Fitting a minibinder to a bacterial UPF0033 protein

How do you cover a patch of oily side chains when there are charges all around it? That is the problem posed by our target, a bacterial UPF0033 domain-containing protein. The site joins a loop bearing two phenylalanines to a helical surface where hydrocarbon lies beside lysines and acids, and a binder has to bury the greasy parts without stranding the polar ones.

Here is the target: MKINIVVDARGFFCPIPVIKTAEAIKNLDSGGIVEVISDDPAIEHDMPAWCKSKGHEIKSMTKEGKVYRYFVQKK

And here is the 94-residue starting minibinder: SDAEFARLLGVDEEEEGEDDEAVLARLARRALRAADRISRRARRNLRFVDRFARRVNGPTGRLPRRQFRRLSRRNRKIYLRILRAMVEDMEAAQ

Structure prediction before any mutation:
């Protein structure tokens, strides 16, 4: 999977990881992929809700310890 | 500016009768609805969030306490003030 941009949002609280993702994704062409890194557990609810609302696709998500990695594809 | 950020740091710790986590949840819902519309003014507040994070996470900036409830009362109020200003700007941008 080719990553177009990385958003490292570790150390930030809800809803900032999603807001930083929305900023990054504005400049991508359709189909572009953002890797989002967060250590805020609220992302488990915020990212899916936001992606569903906007039509973006979560290609995958992993959690290693307390660190979440979301791979989000712009519709 | 530095002066505007310094004012935010001087936040009054007065209790307003609302739980800070409840306020955060409401602001977060508003922010998520408006997240695809970051104005120039809202982006300024996002930079204040960046400075706030660096302040509370220490010099390395990456591995400290990651939960809002673990912040001091003062730091929770500072974050909510920045977030509220950002959300209002995002909503006003149409």
């Amino acid at each position: 999977m080719k990553i177009n941009i990385v958003v490292d949002a570790r150390g930030f609280f809800c809803p900032i990881p999603v807001i930083k993702t929305a900023e990054a994704i504005k400049n991508l062409d359709s189909g572009g992929i953002v890797e989002v890194i967060s250590d805020d557990p609220a992302i488990e609810h915020d990212m899916p809700a936001w992606c569903k609302s906007k039509g973006h696709e979560i290609k995958s998500m992993t959690k290693e310890g307390k660190v979440y990695r979301y791979f989000v594809q712009k519709k | 500016s530095d002066a505007e950020f310094a004012r935010l740091l001087g936040v009054d710790e007065e209790e307003e009768g609302e739980d800070d986590e409840a306020v955060l949840a409401r602001l977060a819902r508003r922010a998520l609805r408006a997240a695809d519309r970051i104005s120039r003014r809202a982006r300024r507040n996002l930079r204040f969030v960046d400075r706030f994070a660096r302040r509370v996470n220490g010099p390395t900036g990456r591995l400290p306490r990651r939960q809002f409830r673990r912040l001091s009362r003062r730091n929770r109020k500072i974050y909510l003030r920045i977030l509220r200003a950002m959300v209002e700007d995002m909503e006003a941008a149409q």

Every structure and every effect on binding here is a computer model's judgment, and none is a measurement. Each candidate is made from the running best and compared with it, beginning with the starting design.

We begin with R66K and F68V in the binder's fourth helix, where R66 rests against target D39 and F68 grazes target F13. The pair is expected to weaken binding greatly. The model cannot place this binder reliably, so we cannot tell whether the change of cation or the missing ring matters more.

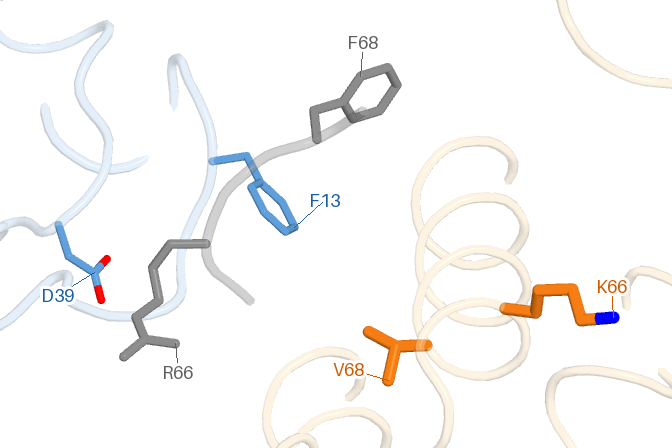
R66K and F68V overlaid on the earlier pose near target F13 and D39, with old side chains gray, new ones orange and target residues blue. Only one of the repeated predictions is pictured each time, with dashes for its possible hydrogen bonds; some don't hold up in repeat predictions, and the text doesn't count them.

Next come L46M and L71F. L46, in the third helix, lies against target I16 and I19, while L71, in a loop, meets target F13. The predicted effect on binding is strongly unfavorable, and no dependable pose emerges. Both replacements are hydrophobic, so shape may be the difficulty.

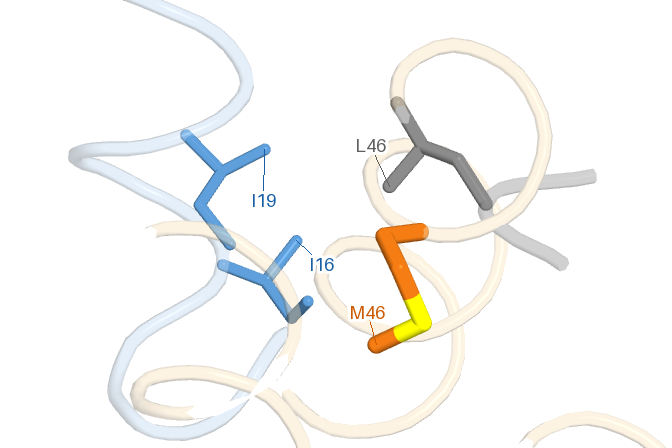
L46M overlaid on the earlier pose, with target I16 and I19.

Now take N57D and F68Y. N57, in the third helix, only brushes target G11, as F68 does target F13. Given both substitutions, the binder is expected to bind much worse. Its placement is uncertain, and either the new charge or the new hydroxyl could be responsible.

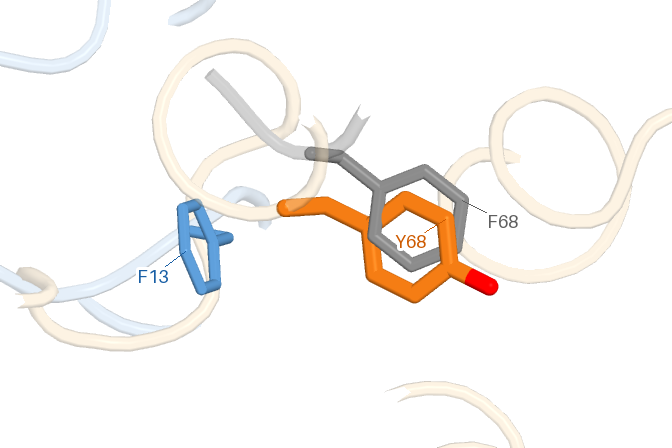
F68Y overlaid on the earlier pose, with target F13.

L24Y changes a second-helix leucine that touches target C14. Bearing it, the binder is predicted to bind with about the same strength. The tyrosine reaches target F13 and C14 and hydrogen-bonds to the C14 backbone, but binder Y79 loses its bond to the target F13 backbone, among other shifts. Gains and losses may cancel, and we keep the leucine.

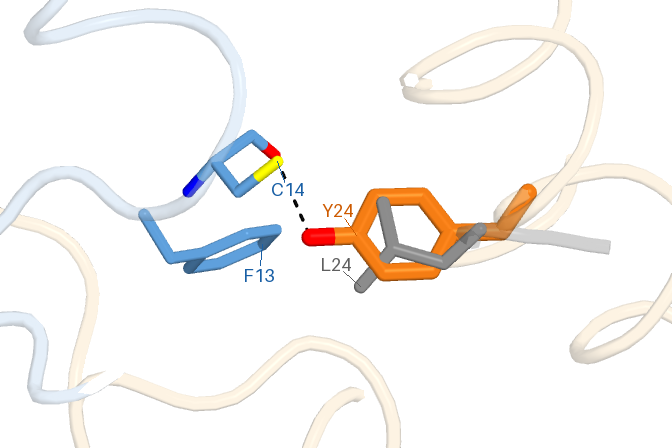
L24Y with target F13 and C14.

L71I swaps the loop leucine on target F13 for its isomer. This is expected to weaken binding sharply. There is no trustworthy pose to explain why, though branching closer to the backbone might disturb the loop.

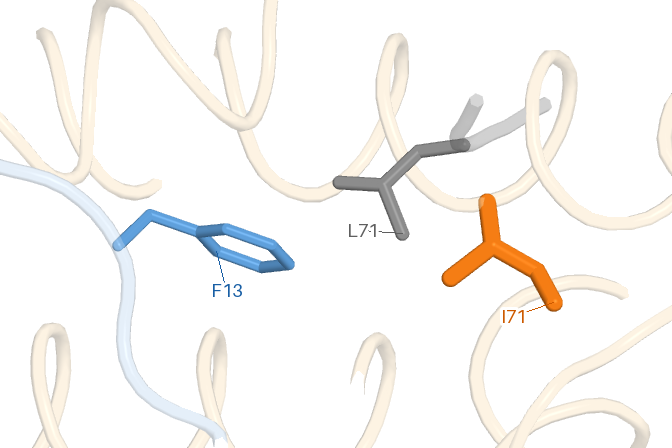
L71I overlaid on the earlier pose, with target F13.

F68I replaces the ring that skims target F13. Its computed effect is strongly unfavorable, with no settled pose. So light a contact hardly explains that, and the ring may also support the binder's own fold.

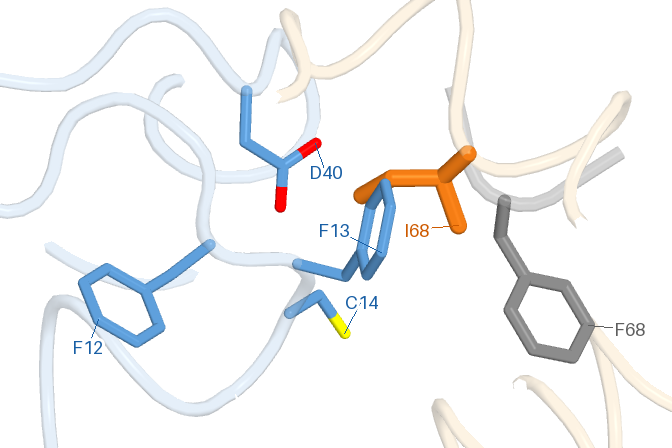
F68I overlaid on the earlier pose, with target F12, F13, C14 and D40.

P64D alters a loop proline that has no consistent contact with the target. With this substitution, the binder is predicted to bind better. The backbone of D64 hydrogen-bonds to the backbone of target G11, and binder R62 settles against that glycine too. Binder L24 moves from target C14 to F13, while binder L71 and D50 leave target F13 and F12 respectively. Replacing proline frees the backbone and supplies an amide hydrogen, which plausibly helps the two loops pair. This candidate becomes the running best.

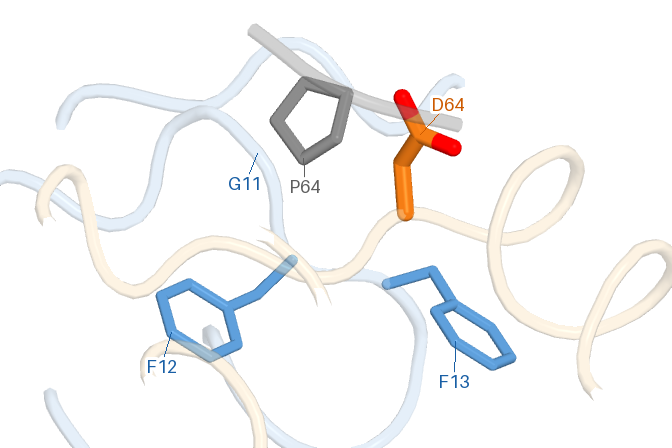
P64D with target G11, F12 and F13, the old binder overlaid on the new pose.

In the second helix we try L24I and A35I, where L24 now touches target F13 and A35 touches target W50. Bearing both, the binder is predicted to bind far less strongly. Yet I24 stays on F13, and I35 reaches target V18, I19 and A22 as well as W50. Binder R33 loses a backbone hydrogen bond to target K54, and binder A53 leaves target F12, so perhaps a locally fuller fit displaces the rest.

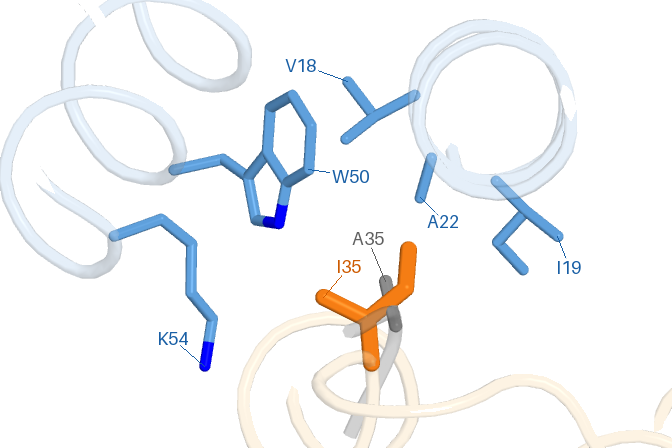
A35I with target V18, I19, A22, W50 and K54.

L63K changes a loop residue whose backbone hydrogen-bonds to that of target G11. It is expected to weaken binding greatly, and the model finds no clear arrangement. Lysine could make the same backbone bond, which suggests that the leucine side chain helps hold the loop in shape.

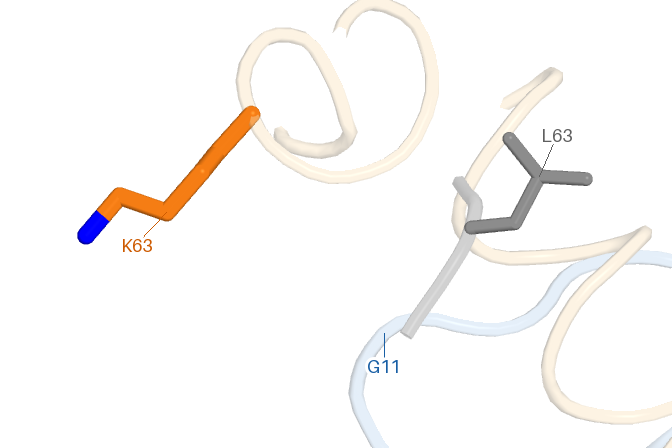
L63K overlaid on the earlier pose, with target G11.

M90Y is in the fifth helix, where methionine leans on target I19. The predicted effect is heavily unfavorable, and the pose becomes doubtful. A rigid ring may not fit where a flexible chain does.

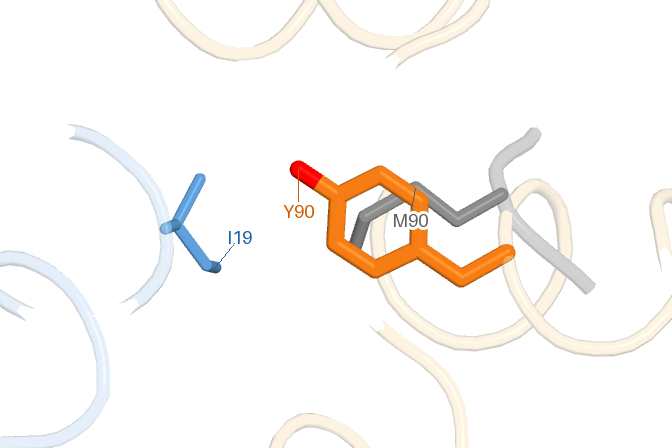
M90Y with target I19.

Consider A53E with R62N. A53, in the third helix, sits against target F12. In the loop, R62 lies along target R10 and G11, close to R10's like charge, bonding to its backbone and forming a salt bridge with target D8. Given this pair, the binder is expected to bind much worse. No reliable pose results, and either an acid beside a phenyl ring or the shorter reach of asparagine could be costly.

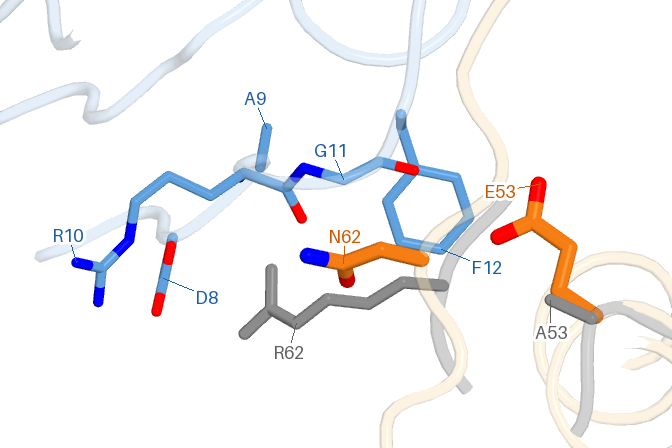
R62N and A53E overlaid on the earlier pose, with target D8 through F12.

D64V revisits the loop position whose backbone pairs with target G11. Carrying valine, the binder is predicted to bind far less strongly. It adopts a different pose, with V64 on target F13 in place of the G11 bond. Simply being rid of proline is apparently not enough, and aspartate's polarity or backbone preferences probably matter too.

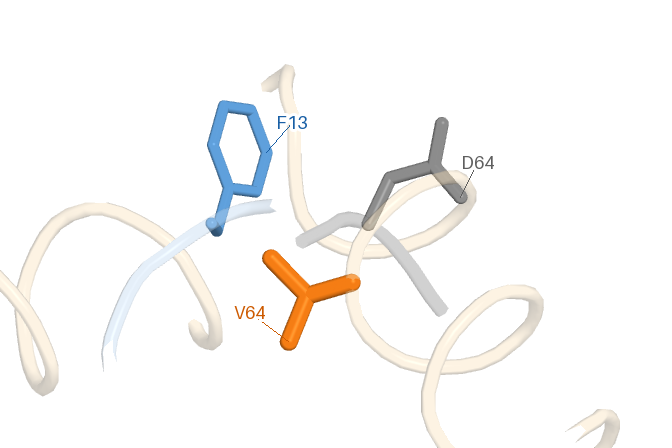
D64V with target F13, the old binder overlaid on the new pose.

Q67F replaces a fourth-helix glutamine that makes no lasting target contact. It is expected to weaken binding severely. The binder has no convincing placement, and the contacts offer no explanation.

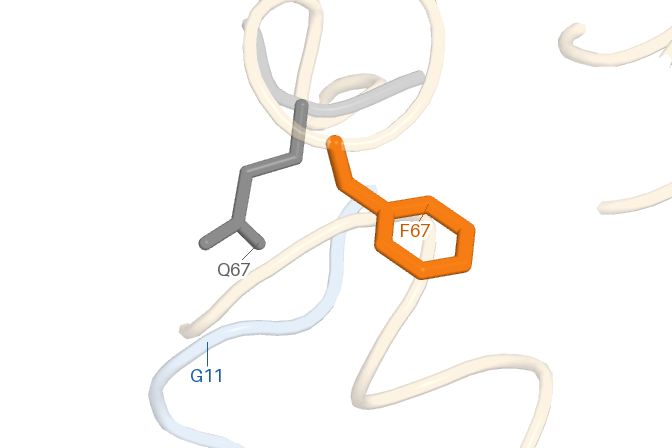
Q67F overlaid on the earlier pose, with target G11.

L46D replaces the leucine that now lies among target I16, I19, K20 and E23. Its computed effect is strongly unfavorable, with no secure pose. A carboxylate would presumably pay to shed water beside the isoleucines, and might repel E23.

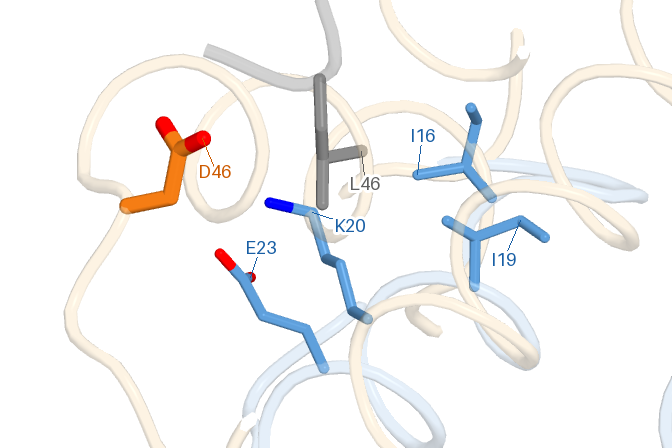
L46D overlaid on the earlier pose, with target I16, I19, K20 and E23.

Next are D50Y and Y79F. D50, in the third helix, forms a salt bridge with target K20, and Y79, in the fifth, lightly touches target F13 and I16. With both, the binder is expected to bind much worse. Y50 meets target F12 and hydrogen-bonds to K20, F79 grazes only F13, and binder L46 loses target I19 and K20. The lost charge pair and looser leucine packing may be to blame, but we cannot separate the substitutions.

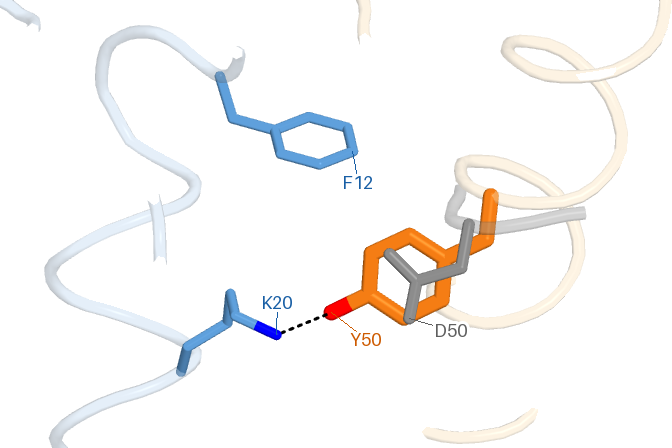
D50Y with target F12 and K20.

D64L and F68L change the loop aspartate bonded to target G11 and the ring that now rests fully on target F13. Bearing these leucines, the binder is predicted to bind far less strongly. Its pose is unresolved, but the result echoes the earlier aliphatic replacements at each position.

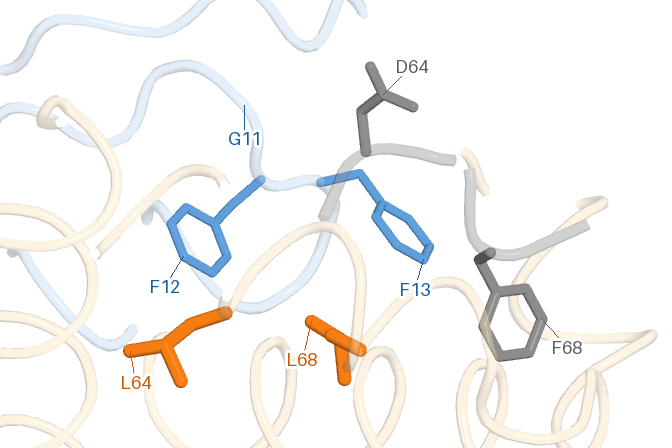
D64L and F68L overlaid on the earlier pose, with target G11, F12 and F13.

R65Y changes a fourth-helix arginine lying against target F13. It is expected to weaken binding greatly. The tyrosine meets target P41 instead, binder Y79 moves onto F13, and binder R33 loses its backbone bond to target K54. Arginine's long, flat-tipped cation may be the better partner for that phenyl ring.

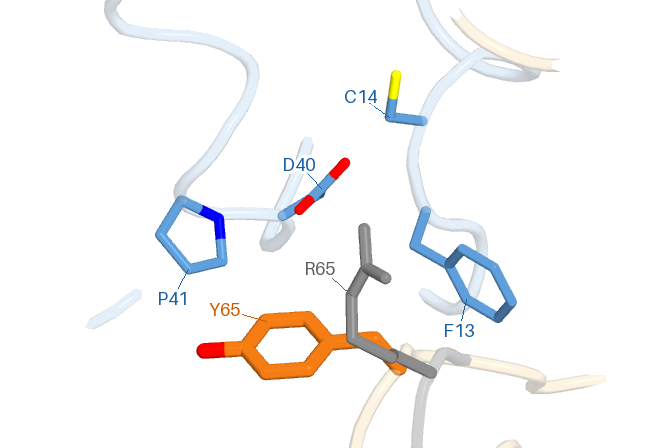
R65Y with target F13, C14, D40 and P41.

Now take A31L with R62K. A31, in the second helix, touches target P15 and I19, and R62 engages target D8, R10 and G11. The predicted effect on binding is favorable. L31 keeps the alanine's partners, while K62 stays along R10 and G11 without the salt bridge, the backbone bond or the close approach of like charges. Elsewhere, binder M86 leaves target I19, binder I38 loses a backbone bond to target K26, and binder R47 nears the positive target K20. Fuller hydrophobic packing or less repulsion from R10 could outweigh these costs, though neither substitution is tested alone. Both are carried forward.

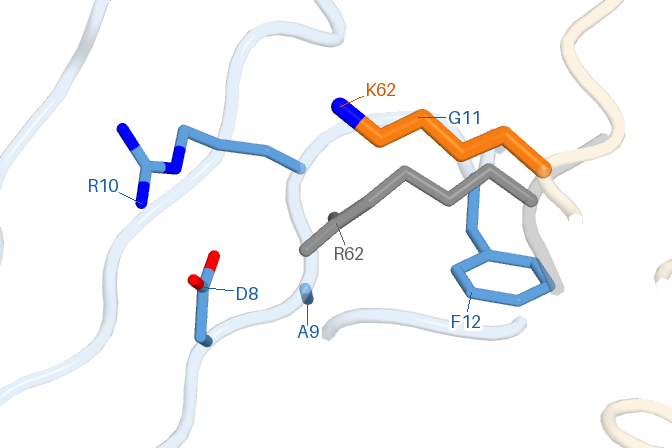
R62K with target D8 through F12.

That candidate is the overall best. It carries A31L, R62K and P64D, has a confidently modelled interface, and is predicted to bind far better than the start. Here is its sequence: SDAEFARLLGVDEEEEGEDDEAVLARLARRLLRAADRISRRARRNLRFVDRFARRVNGPTGKLDRRQFRRLSRRNRKIYLRILRAMVEDMEAAQ

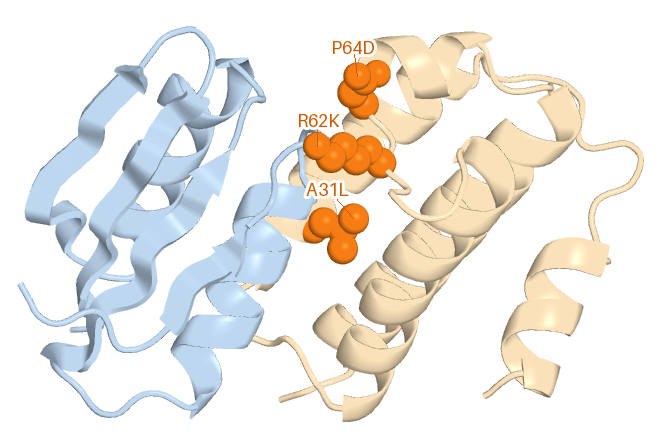
The whole final complex, with the target pale blue, the binder pale orange and the side chains that differ from the start as orange spheres.

So what does this target want? On its helical surface, the predictions favor hydrophobic cover: binder A28, L31 and L32 around target P15, binder L46, V49 and M90 across target I16 and I19, and a small A35 against target W50. Opposite charges line the edge, with binder D36, R47 and D50 facing target K54, E23 and K20 respectively.

At the target's loop, the predictions favor backbone pairing with G11 through binder L63 and D64, with aspartate the best of the residues tried at 64 and a long, positive side chain at 62. Binder V49 and A53 cover target F12, while binder L24, R65 and F68 surround target F13.

They argue against putting charge in place of binder L46 or L63, aliphatic side chains at 64 or 68, and new aromatic rings at 65, 67 or 90. They also advise caution with swaps that look harmless or promise extra contact, since even turning L71 into isoleucine is predicted to cost the starting design dearly, and the added reach of a tyrosine at 24 brings no expected gain.